# Reading a nanobody interface, variant by variant

The starting design is a 118-residue nanobody directed at a protein annotated as an sn-glycerol-3-phosphate transporter from Gammaproteobacteria. All structures and binding outcomes here come from computational prediction, and none has been measured.

Target sequence: MKRSPRCYQPWLVLLLAMPFLPGSVSAELFQKGDKVHLQLGGYVHYRSSNDYEGPPLLGNIELNKKSNWLYGLSLFNNSYGDFSQYIYIGKKWELPQIYQPLQVKLTGGLLHGYTGRWKDKLAFNHNGFAPAIIPSIGLKKGRWATDLILLGDSGLLFTIGYDVIE

Starting nanobody: QVQLQESGGGLVQAGGSLRLSCAASGSTSSIDTMGWYRQAPGKEREFVAAITSVGSTNYADSVKGRFTISRDNAKNTVYLQMNSLKPEDTAVYYCAVKLAGSISKLYWGQGTQVTVSS

Predicted structure:
């Protein structure tokens, strides 16, 4: 049986980042000058709720291309106690004209893990997947970064990160 | 703020078609995702379809293949083409939009009734 040739699309990198969960990176995705950035963080709600289960904690791995494109995966317990994921592509801007270590990021991707009675807590959530565009502001000095991730009117996520591969 | 105006609802025979429209006005420059929810009598509001600013679409399983969502960014308008309508599609259809940066907040239209007679 003959198989059709497959056409690779650059936007499909988000789908190809699924092997990224075990820490794998394809040779075509990682190039010289790229960095692998690891983050840990926690989420603070603006409003309290009886449904919240402890502070959400997050781990994140992010490929930072030398072109400032970003590819990442967040793994976290959401505010309702369910295991959740965010897989994304994004762009980083360094703003030394304002403050030398200042950077901003904008990511877009899919959130997963808000299911069952929590499915309505994310906009346009279907089958546990919801689209998201998420901005952040941060400071990067050397390999270290701290970021404030802005989740609209829901809350803030603070992270500390480190470039583990340069 | 964003204001939403739906149109195109009505009564149709099973197997027929309707096209819903929803125009957004106000602070529309940051609209990320536009879409539709529906609510049948006695049921919870449910997701129908969504389209992002880059044209990516997603559909509820019950409408996949029958409904097509599209978007005119110049007019800030989202459309839902509903073909092969079934009586179980009877509901109030709500337009919804999400702004960039938000993960949970939706702006809602007032809804338009769709009734599919058998």
């Amino acid at each position: 049986m003959k198989r059709s040739p497959r056409c690779y699309q650059p936007w499909l990198v988000l789908l190809l980042a699924m092997p990224f969960l075990p820490g794998s990176v394809s040779a075509e995705l990682f190039q010289k000058g790229d960095k692998v950035h690891l983050q840990l963080g926690g989420y603070v709600h603006y409003r309290s709720s009886n449904d919240y289960e402890g502070p959400p904690l997050l781990g994140n791995i992010e490929l930072n291309k030398k072109s400032n494109w970003l590819y990442g995966l967040s793994l976290f317990n959401n505010s309702y106690g369910d295991f959740s994921q965010y897989i994304y592509i994004g762009k980083k801007w360094e703003l030394p004209q304002i403050y030398q270590p200042l950077q901003v990021k904008l990511t877009g991707g899919l959130l997963h893990g808000y299911t069952g009675r929590w499915k309505d807590k994310l906009a346009f959530n279907h089958n546990g997947f919801a689209p998201a565009i998420i901005p952040s502001i941060g400071l990067k000095k050397g390999r270290w970064a701290t970021d404030l991730i802005l989740l609209g009117d829901s809350g803030l996520l603070f992270t500390i990160g480190y470039d583990v591969i340069e | 703020q964003v204001q939403l105006q739906e149109s195109g609802g009505g009564l149709v025979q099973a197997g027929g078609s309707l096209r819903l429209s929803c125009a957004a006005s106000g602070s529309t420059s940051s609209i990320d995702t536009m879409g539709w929810y529906r609510q049948a009598p006695g049921k919870e509001r449910e997701f129908v379809a969504a389209i992002t600013s880059v044209g990516s679409t997603n559909y509820a399983d019950s409408v996949k293949g029958r409904f097509t969502i599209s978007r005119d960014n110049a007019k800030n308008t989202v459309y839902l083409q509903m073909n092969s309508l079934k009586p179980e599609d009877t509901a109030v259809y709500y337009c919804a939009v999400k702004l960039a940066g938000s993960i949970s907040k939706l702006y809602w239209g007032q809804g338009t009734q769709v009734t599919v007679s058998s």

Residues are numbered sequentially along each chain, without an antibody numbering scheme.

The nanobody gathers around Phe124, in a loop of the target, touching it with Thr33 of CDR1, Ala50 of CDR2, framework residues Tyr37 and Phe47, and Ala96, Lys98 and Leu106 of CDR3. CDR3 also pairs backbone to backbone with the target: Gly101 hydrogen-bonds to Ile133 and Gly152, and Ile103 to Ala123.

## 1. L106M

The binder's Leu106, in CDR3, packs against the target's Ala123 and Phe124. Does L106M reduce predicted binding?

No, it increases it, and this variant becomes the best design so far. Methionine keeps the same partners, while the binder's Phe47 loses contact with target Phe124 and its Tyr59 loses a backbone hydrogen bond to target His126. A flexible hydrophobic chain may fit comfortably here, but the contacts do not explain the gain.

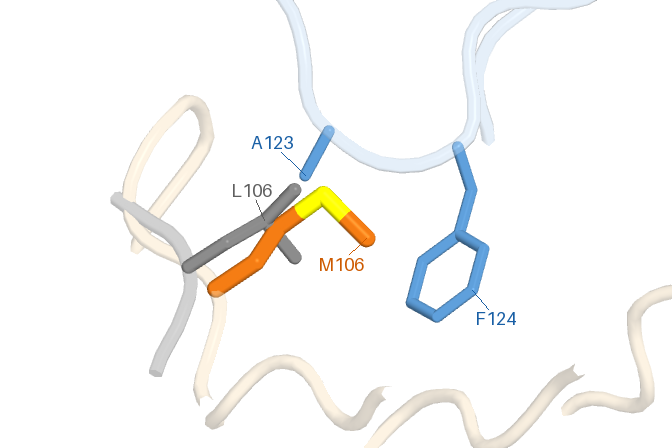
L106M beside target Ala123 and Phe124, with the old side chain in gray, the new one in orange and target residues in blue. Here and below, any dashes link polar atoms that lie close in one sampled model; some don't hold up in repeat predictions, and the text doesn't count them.

## 2. S104H + M106V

In CDR3, Ser104 only grazes the target's Lys121, Leu122, Ala123, Asp153 and Ser154, while Met106 rests on Ala123 and Phe124. What is the verdict on S104H + M106V?

Unfavourable, with weaker predicted binding. His104 hydrogen-bonds to the backbone of target Lys121, but Val106 reaches only Ala123. Losing the Phe124 contact may be the cost, although neither substitution is tested alone.

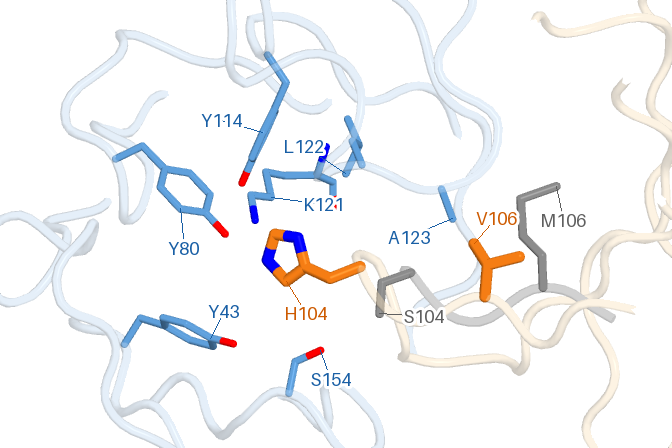
S104H + M106V among target residues including Lys121, Leu122 and Ala123.

## 3. Y59F + G101S + S104D

The binder's Tyr59, in CDR2, brushes target His126. Gly101 bonds to the backbone of target Ile133 and Gly152, and Ser104 lies near target Asp153. What does Y59F + G101S + S104D do to predicted affinity?

It lowers it sharply, leaving no reliable binding pose. A side chain at 101 could disturb the backbone pairing, and Asp104 could repel Asp153, but these effects cannot be separated.

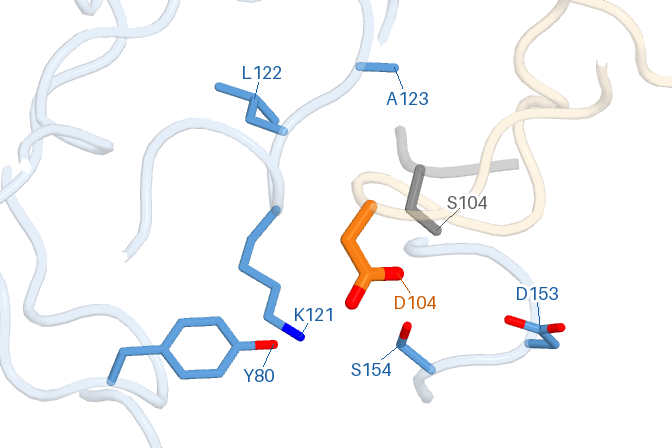
S104D with target residues including Lys121, Asp153 and Ser154.

## 4. D32N + N58T + Y59W

Asp32 of CDR1 packs against target Ile133, while Asn58 and Tyr59 of CDR2 skim target His126. True or false: D32N + N58T + Y59W would outperform the best design so far in predicted binding.

False, it would underperform badly, and its placement on the target becomes uncertain. The variant removes a charge and adds a larger ring, but the modest original contacts point to no clear cause.

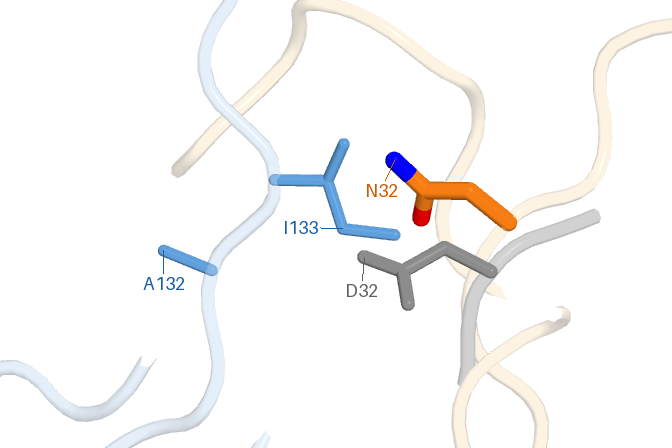
D32N next to target Ala132 and Ile133.

## 5. T33I + M106L

The binder's Thr33 now touches both Phe124 and Pro131 of the target, and Met106 lies against Ala123 and Phe124. Were the binder to carry T33I + M106L, how would it fare?

Likely far worse than the best design so far, with no dependable pose predicted. Leu106 is compatible with the starting pose, so suspicion falls on Ile33, which replaces a hydroxyl with extra hydrocarbon in a possibly tight space.

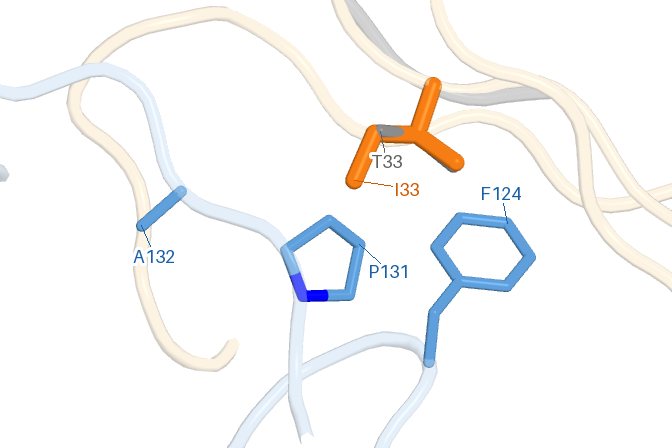
T33I laid onto the earlier design's pose, with target Phe124, Pro131 and Ala132.

## 6. T33R + G101T

The binder's Thr33 contacts target Phe124 and Pro131, and its Gly101 pairs with target Ile133 and Gly152. Does T33R + G101T weaken or strengthen the predicted association?

It weakens it greatly, and no convincing complex emerges. Arginine brings length and charge to a nonpolar patch, while threonine adds a branch where the backbones meet. Either could be responsible.

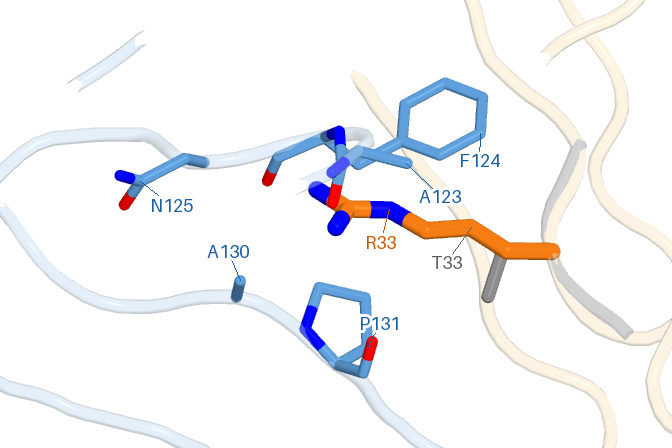
T33R laid onto the earlier design's pose, with target residues including Phe124, Asn125 and Pro131.

## 7. K105R

Lys105 of CDR3 makes only glancing contact with target Ala123. Does K105R reduce predicted binding?

Yes, it reduces it severely, and the nanobody can no longer be placed with confidence. The contacts do not account for so large an effect from a substitution that keeps the charge.

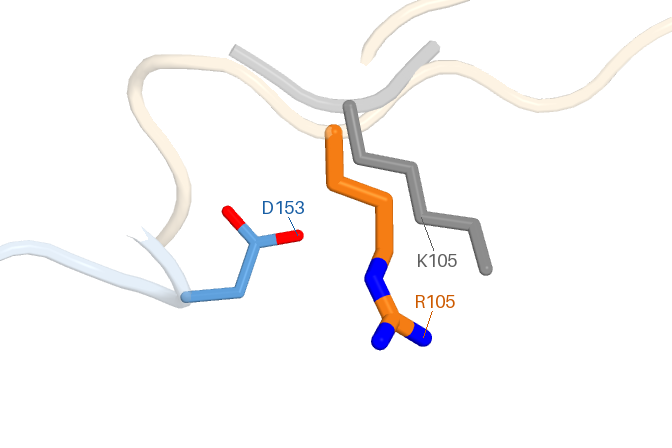
K105R near target Asp153.

## 8. S30G + A100I + M106L

Ser30 of CDR1 has no lasting contact with the target. In CDR3, Ala100 touches target Ile133, and Met106 touches Ala123 and Phe124. What is the verdict on S30G + A100I + M106L?

Neutral. Predicted binding is about the same, so the L106M design is kept. Gly30 makes no steady contact either, Leu106 keeps methionine's partners, and Ile100 spans target Ile133 and Pro135.

Elsewhere, the binder's Phe47 regains target Phe124, and its Lys98 bonds to the backbone of target Pro131 as Thr33 loses touch with that proline. Gains and losses may cancel. The tie also suggests that Leu106 alone does not explain variant 5.

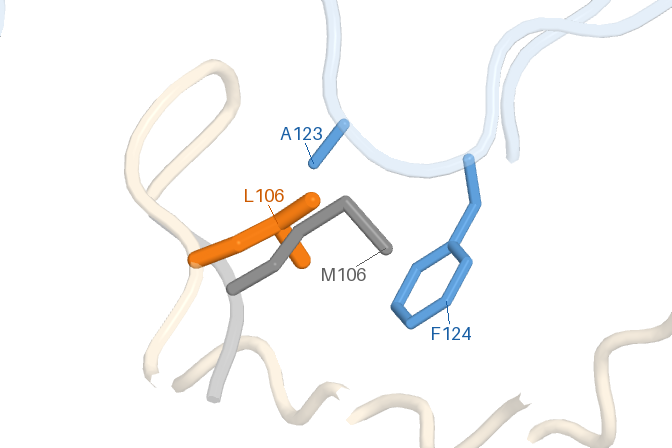
M106L against target Ala123 and Phe124.

## 9. T28I + T33I + N58S

The binder's Thr28, in CDR1, has no consistent partner. Thr33 sits against target Phe124 and Pro131, and Asn58 grazes target His126. What does T28I + T33I + N58S do to predicted affinity?

It lowers it steeply, with no trustworthy pose. Ile33 has now accompanied this result with different companions, which strengthens the case against it without isolating it.

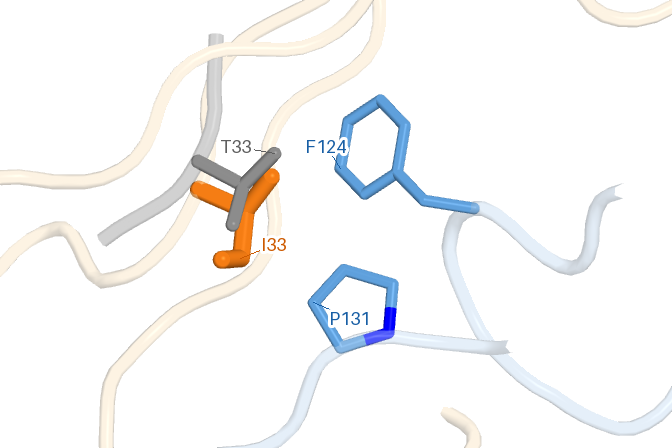
T33I beside target Phe124 and Pro131.

## 10. A100I + S104Y

The binder's Ala100 touches target Ile133, and its Ser104 lightly contacts target Lys121 to Ala123, Asp153 and Ser154. True or false: A100I + S104Y would outperform the best design so far in predicted binding.

True, it would outperform it, and both substitutions are carried forward. Ile100 again covers target Ile133 and Pro135. Tyr104 packs against target Tyr80, Tyr114 and Leu122 and hydrogen-bonds to Ser79 and Tyr114. The binder's Lys98 bonds to the backbone of target Pro131, while its Ile103 leaves target Leu122.

Tyrosine plausibly suits this site because its ring meets aromatic and aliphatic neighbours while its hydroxyl can reach polar partners. The improvement still belongs to the pair, since neither is tested alone.

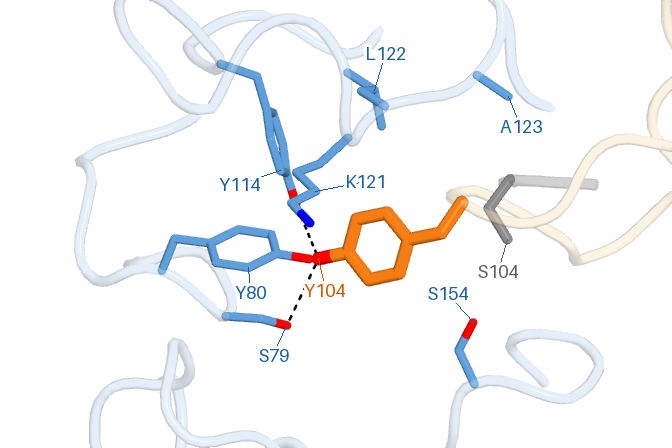
S104Y among target residues including Ser79, Tyr80, Tyr114 and Leu122.

## 11. K105R

In the updated design, the binder's Lys105 forms a salt bridge with target Asp153. Were the binder to carry K105R now, how would it fare?

Likely on par with the best design so far, which stays in place. Arg105 keeps the predicted salt bridge and also packs against Asp153. The same substitution is very costly in variant 7, so its effect depends on context. Perhaps Ile100 and Tyr104 hold CDR3 firmly enough for either basic residue to serve.

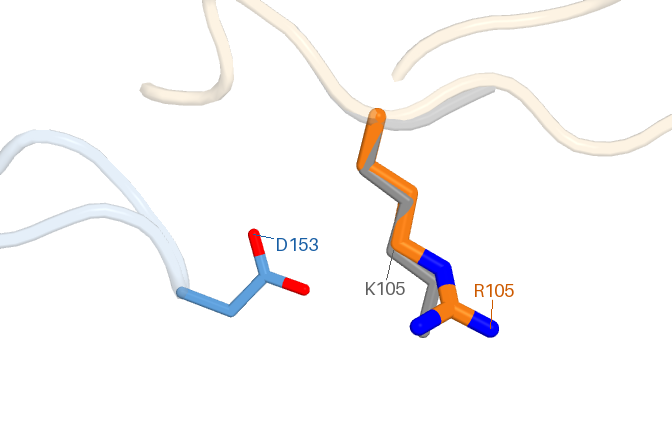
K105R with target Asp153.

## 12. Y59D + L99Y + K105R

The binder's Tyr59 skims target His126, Leu99 of CDR3 has no stable target contact, and Lys105 pairs with target Asp153. Does Y59D + L99Y + K105R weaken or strengthen the predicted association?

It strengthens it, and all three substitutions join the best design so far. Asp59 still only skims His126, Tyr99 finds no steady partner, and Arg105 keeps the salt bridge. The binder's Lys98 loses its hydrogen bond to target Pro131.

Since K105R alone is neutral on this background, the gain probably involves Asp59, Tyr99 or the combination. The contacts do not reveal how.

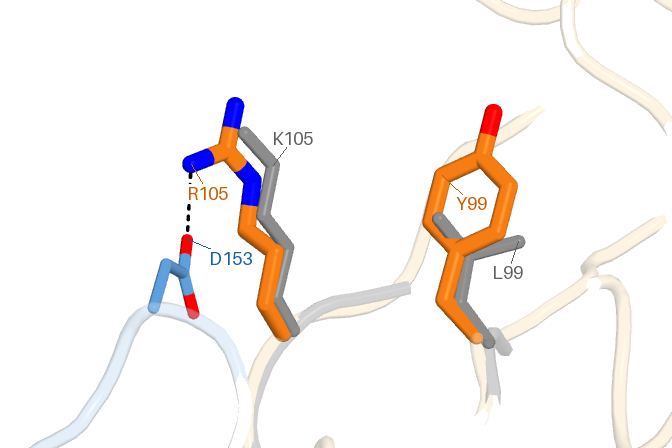
K105R and L99Y, shown with target Asp153.

## 13. T33Y + S102H

The binder's Thr33 packs against target Phe124 and Pro131, while Ser102 of CDR3 brushes target Leu151, Gly152 and Asp153. Does T33Y + S102H reduce predicted binding?

Yes, it reduces it drastically, and the pose becomes unreliable. Both substitutions put rings in place of small side chains. Crowding at 33 would fit the earlier variants, though His102 may contribute.

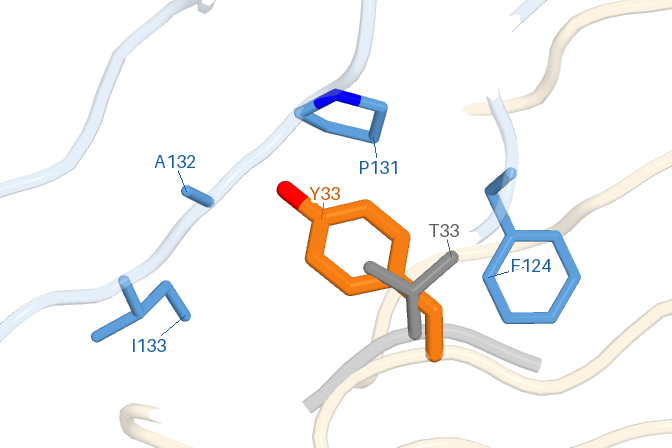
T33Y with target Phe124, Pro131, Ala132 and Ile133.

## 14. A50F + S102Y

Ala50 of CDR2 touches target Phe124, and Ser102 of CDR3 lies lightly against target Leu151 to Asp153. What is the verdict on A50F + S102Y?

Unfavourable, with weaker predicted binding. Phe50 reaches target Phe124 and Pro131, and Tyr102 packs on Gly152 and Asp153. The binder's Lys98 bonds to target Pro131 again, and its Ile103 gains contacts with target Leu151 and Asp153.

However, the binder's Thr52 loses its packing on Pro131, and Arg105 loses its salt bridge. The new rings may displace interactions worth more than those they add.

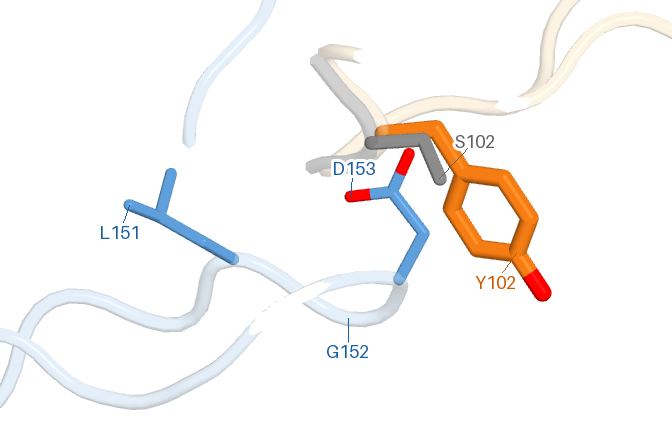
S102Y alongside target Leu151, Gly152 and Asp153.

## 15. G101F

The binder's Gly101 hydrogen-bonds through its backbone to target Ile133 and Gly152. What does G101F do to predicted affinity?

It lowers it greatly. Phe101 packs against the target's Leu106, Ile133 and Pro135, and the binder's Ile103 and Tyr104 pick up target Leu151 and Ser154, respectively. But the backbone bonds at 101 disappear, as do those from binder Asp32 and Tyr37 to the backbone of target Ile133 and Phe124. The binder's Thr52 also leaves target Pro131.

This lone substitution suggests that glycine permits a close backbone approach that hydrophobic packing cannot replace, consistent with the variants carrying Ser101 and Thr101.

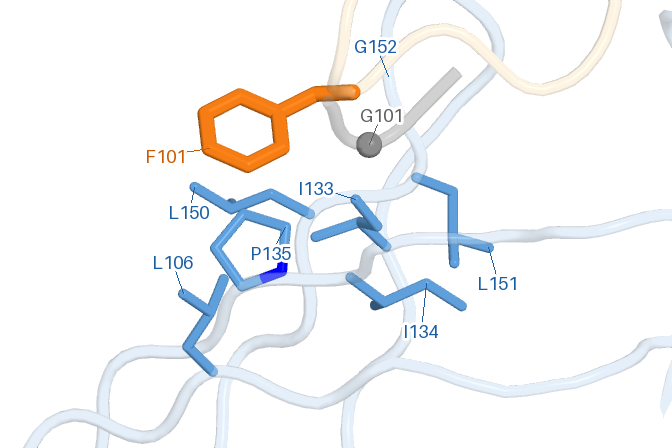
G101F among target residues including Leu106, Ile133, Pro135 and Gly152.

## The resulting design

The best design overall is variant 12, which differs from the start by Y59D + L99Y + A100I + S104Y + K105R + L106M. It is predicted to bind far better than the starting nanobody, with a confidently modelled interface.

Final nanobody: QVQLQESGGGLVQAGGSLRLSCAASGSTSSIDTMGWYRQAPGKEREFVAAITSVGSTNDADSVKGRFTISRDNAKNTVYLQMNSLKPEDTAVYYCAVKYIGSIYRMYWGQGTQVTVSS

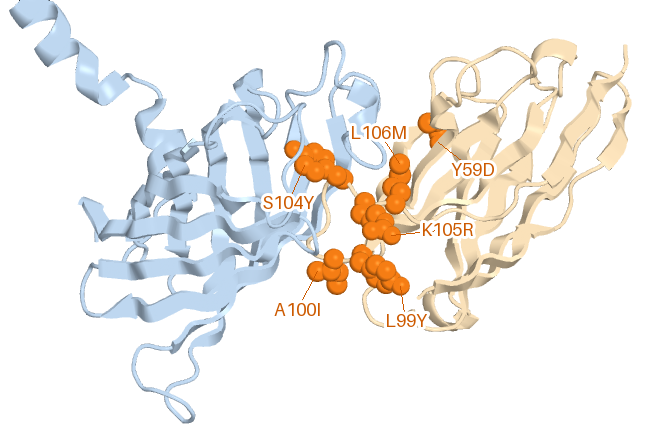
The whole final complex, with the target in pale blue, the binder in pale orange and side chains that differ from the start as orange spheres.

## What this target wants from a binder

The predictions favour enclosing target Phe124 with the binder's aromatic Tyr37 and Phe47, small Thr33, Ala50 and Ala96, the long chain of Lys98, and a hydrophobic residue at 106, preferably methionine. They also favour backbone pairing through binder Gly101 and Ile103, supported by hydrogen bonds from Asp32 and Tyr37.

Around this core, the favoured combination is isoleucine at binder position 100 over target Ile133 and Pro135, tyrosine at 104 among target Ser79, Tyr80, Tyr114 and Leu122, and lysine or arginine at 105 opposite target Asp153. Binder Asp59 and Tyr99 belong to the best design, but their roles are unexplained.

The clearest thing to avoid is bulk at binder position 101. Larger residues at 33, rings at 50 or 102, and valine at 106 also appear only in variants predicted to bind worse, though always alongside other substitutions. Across these predictions, extra packing is a poor trade when it costs backbone hydrogen bonds or the salt bridge to target Asp153.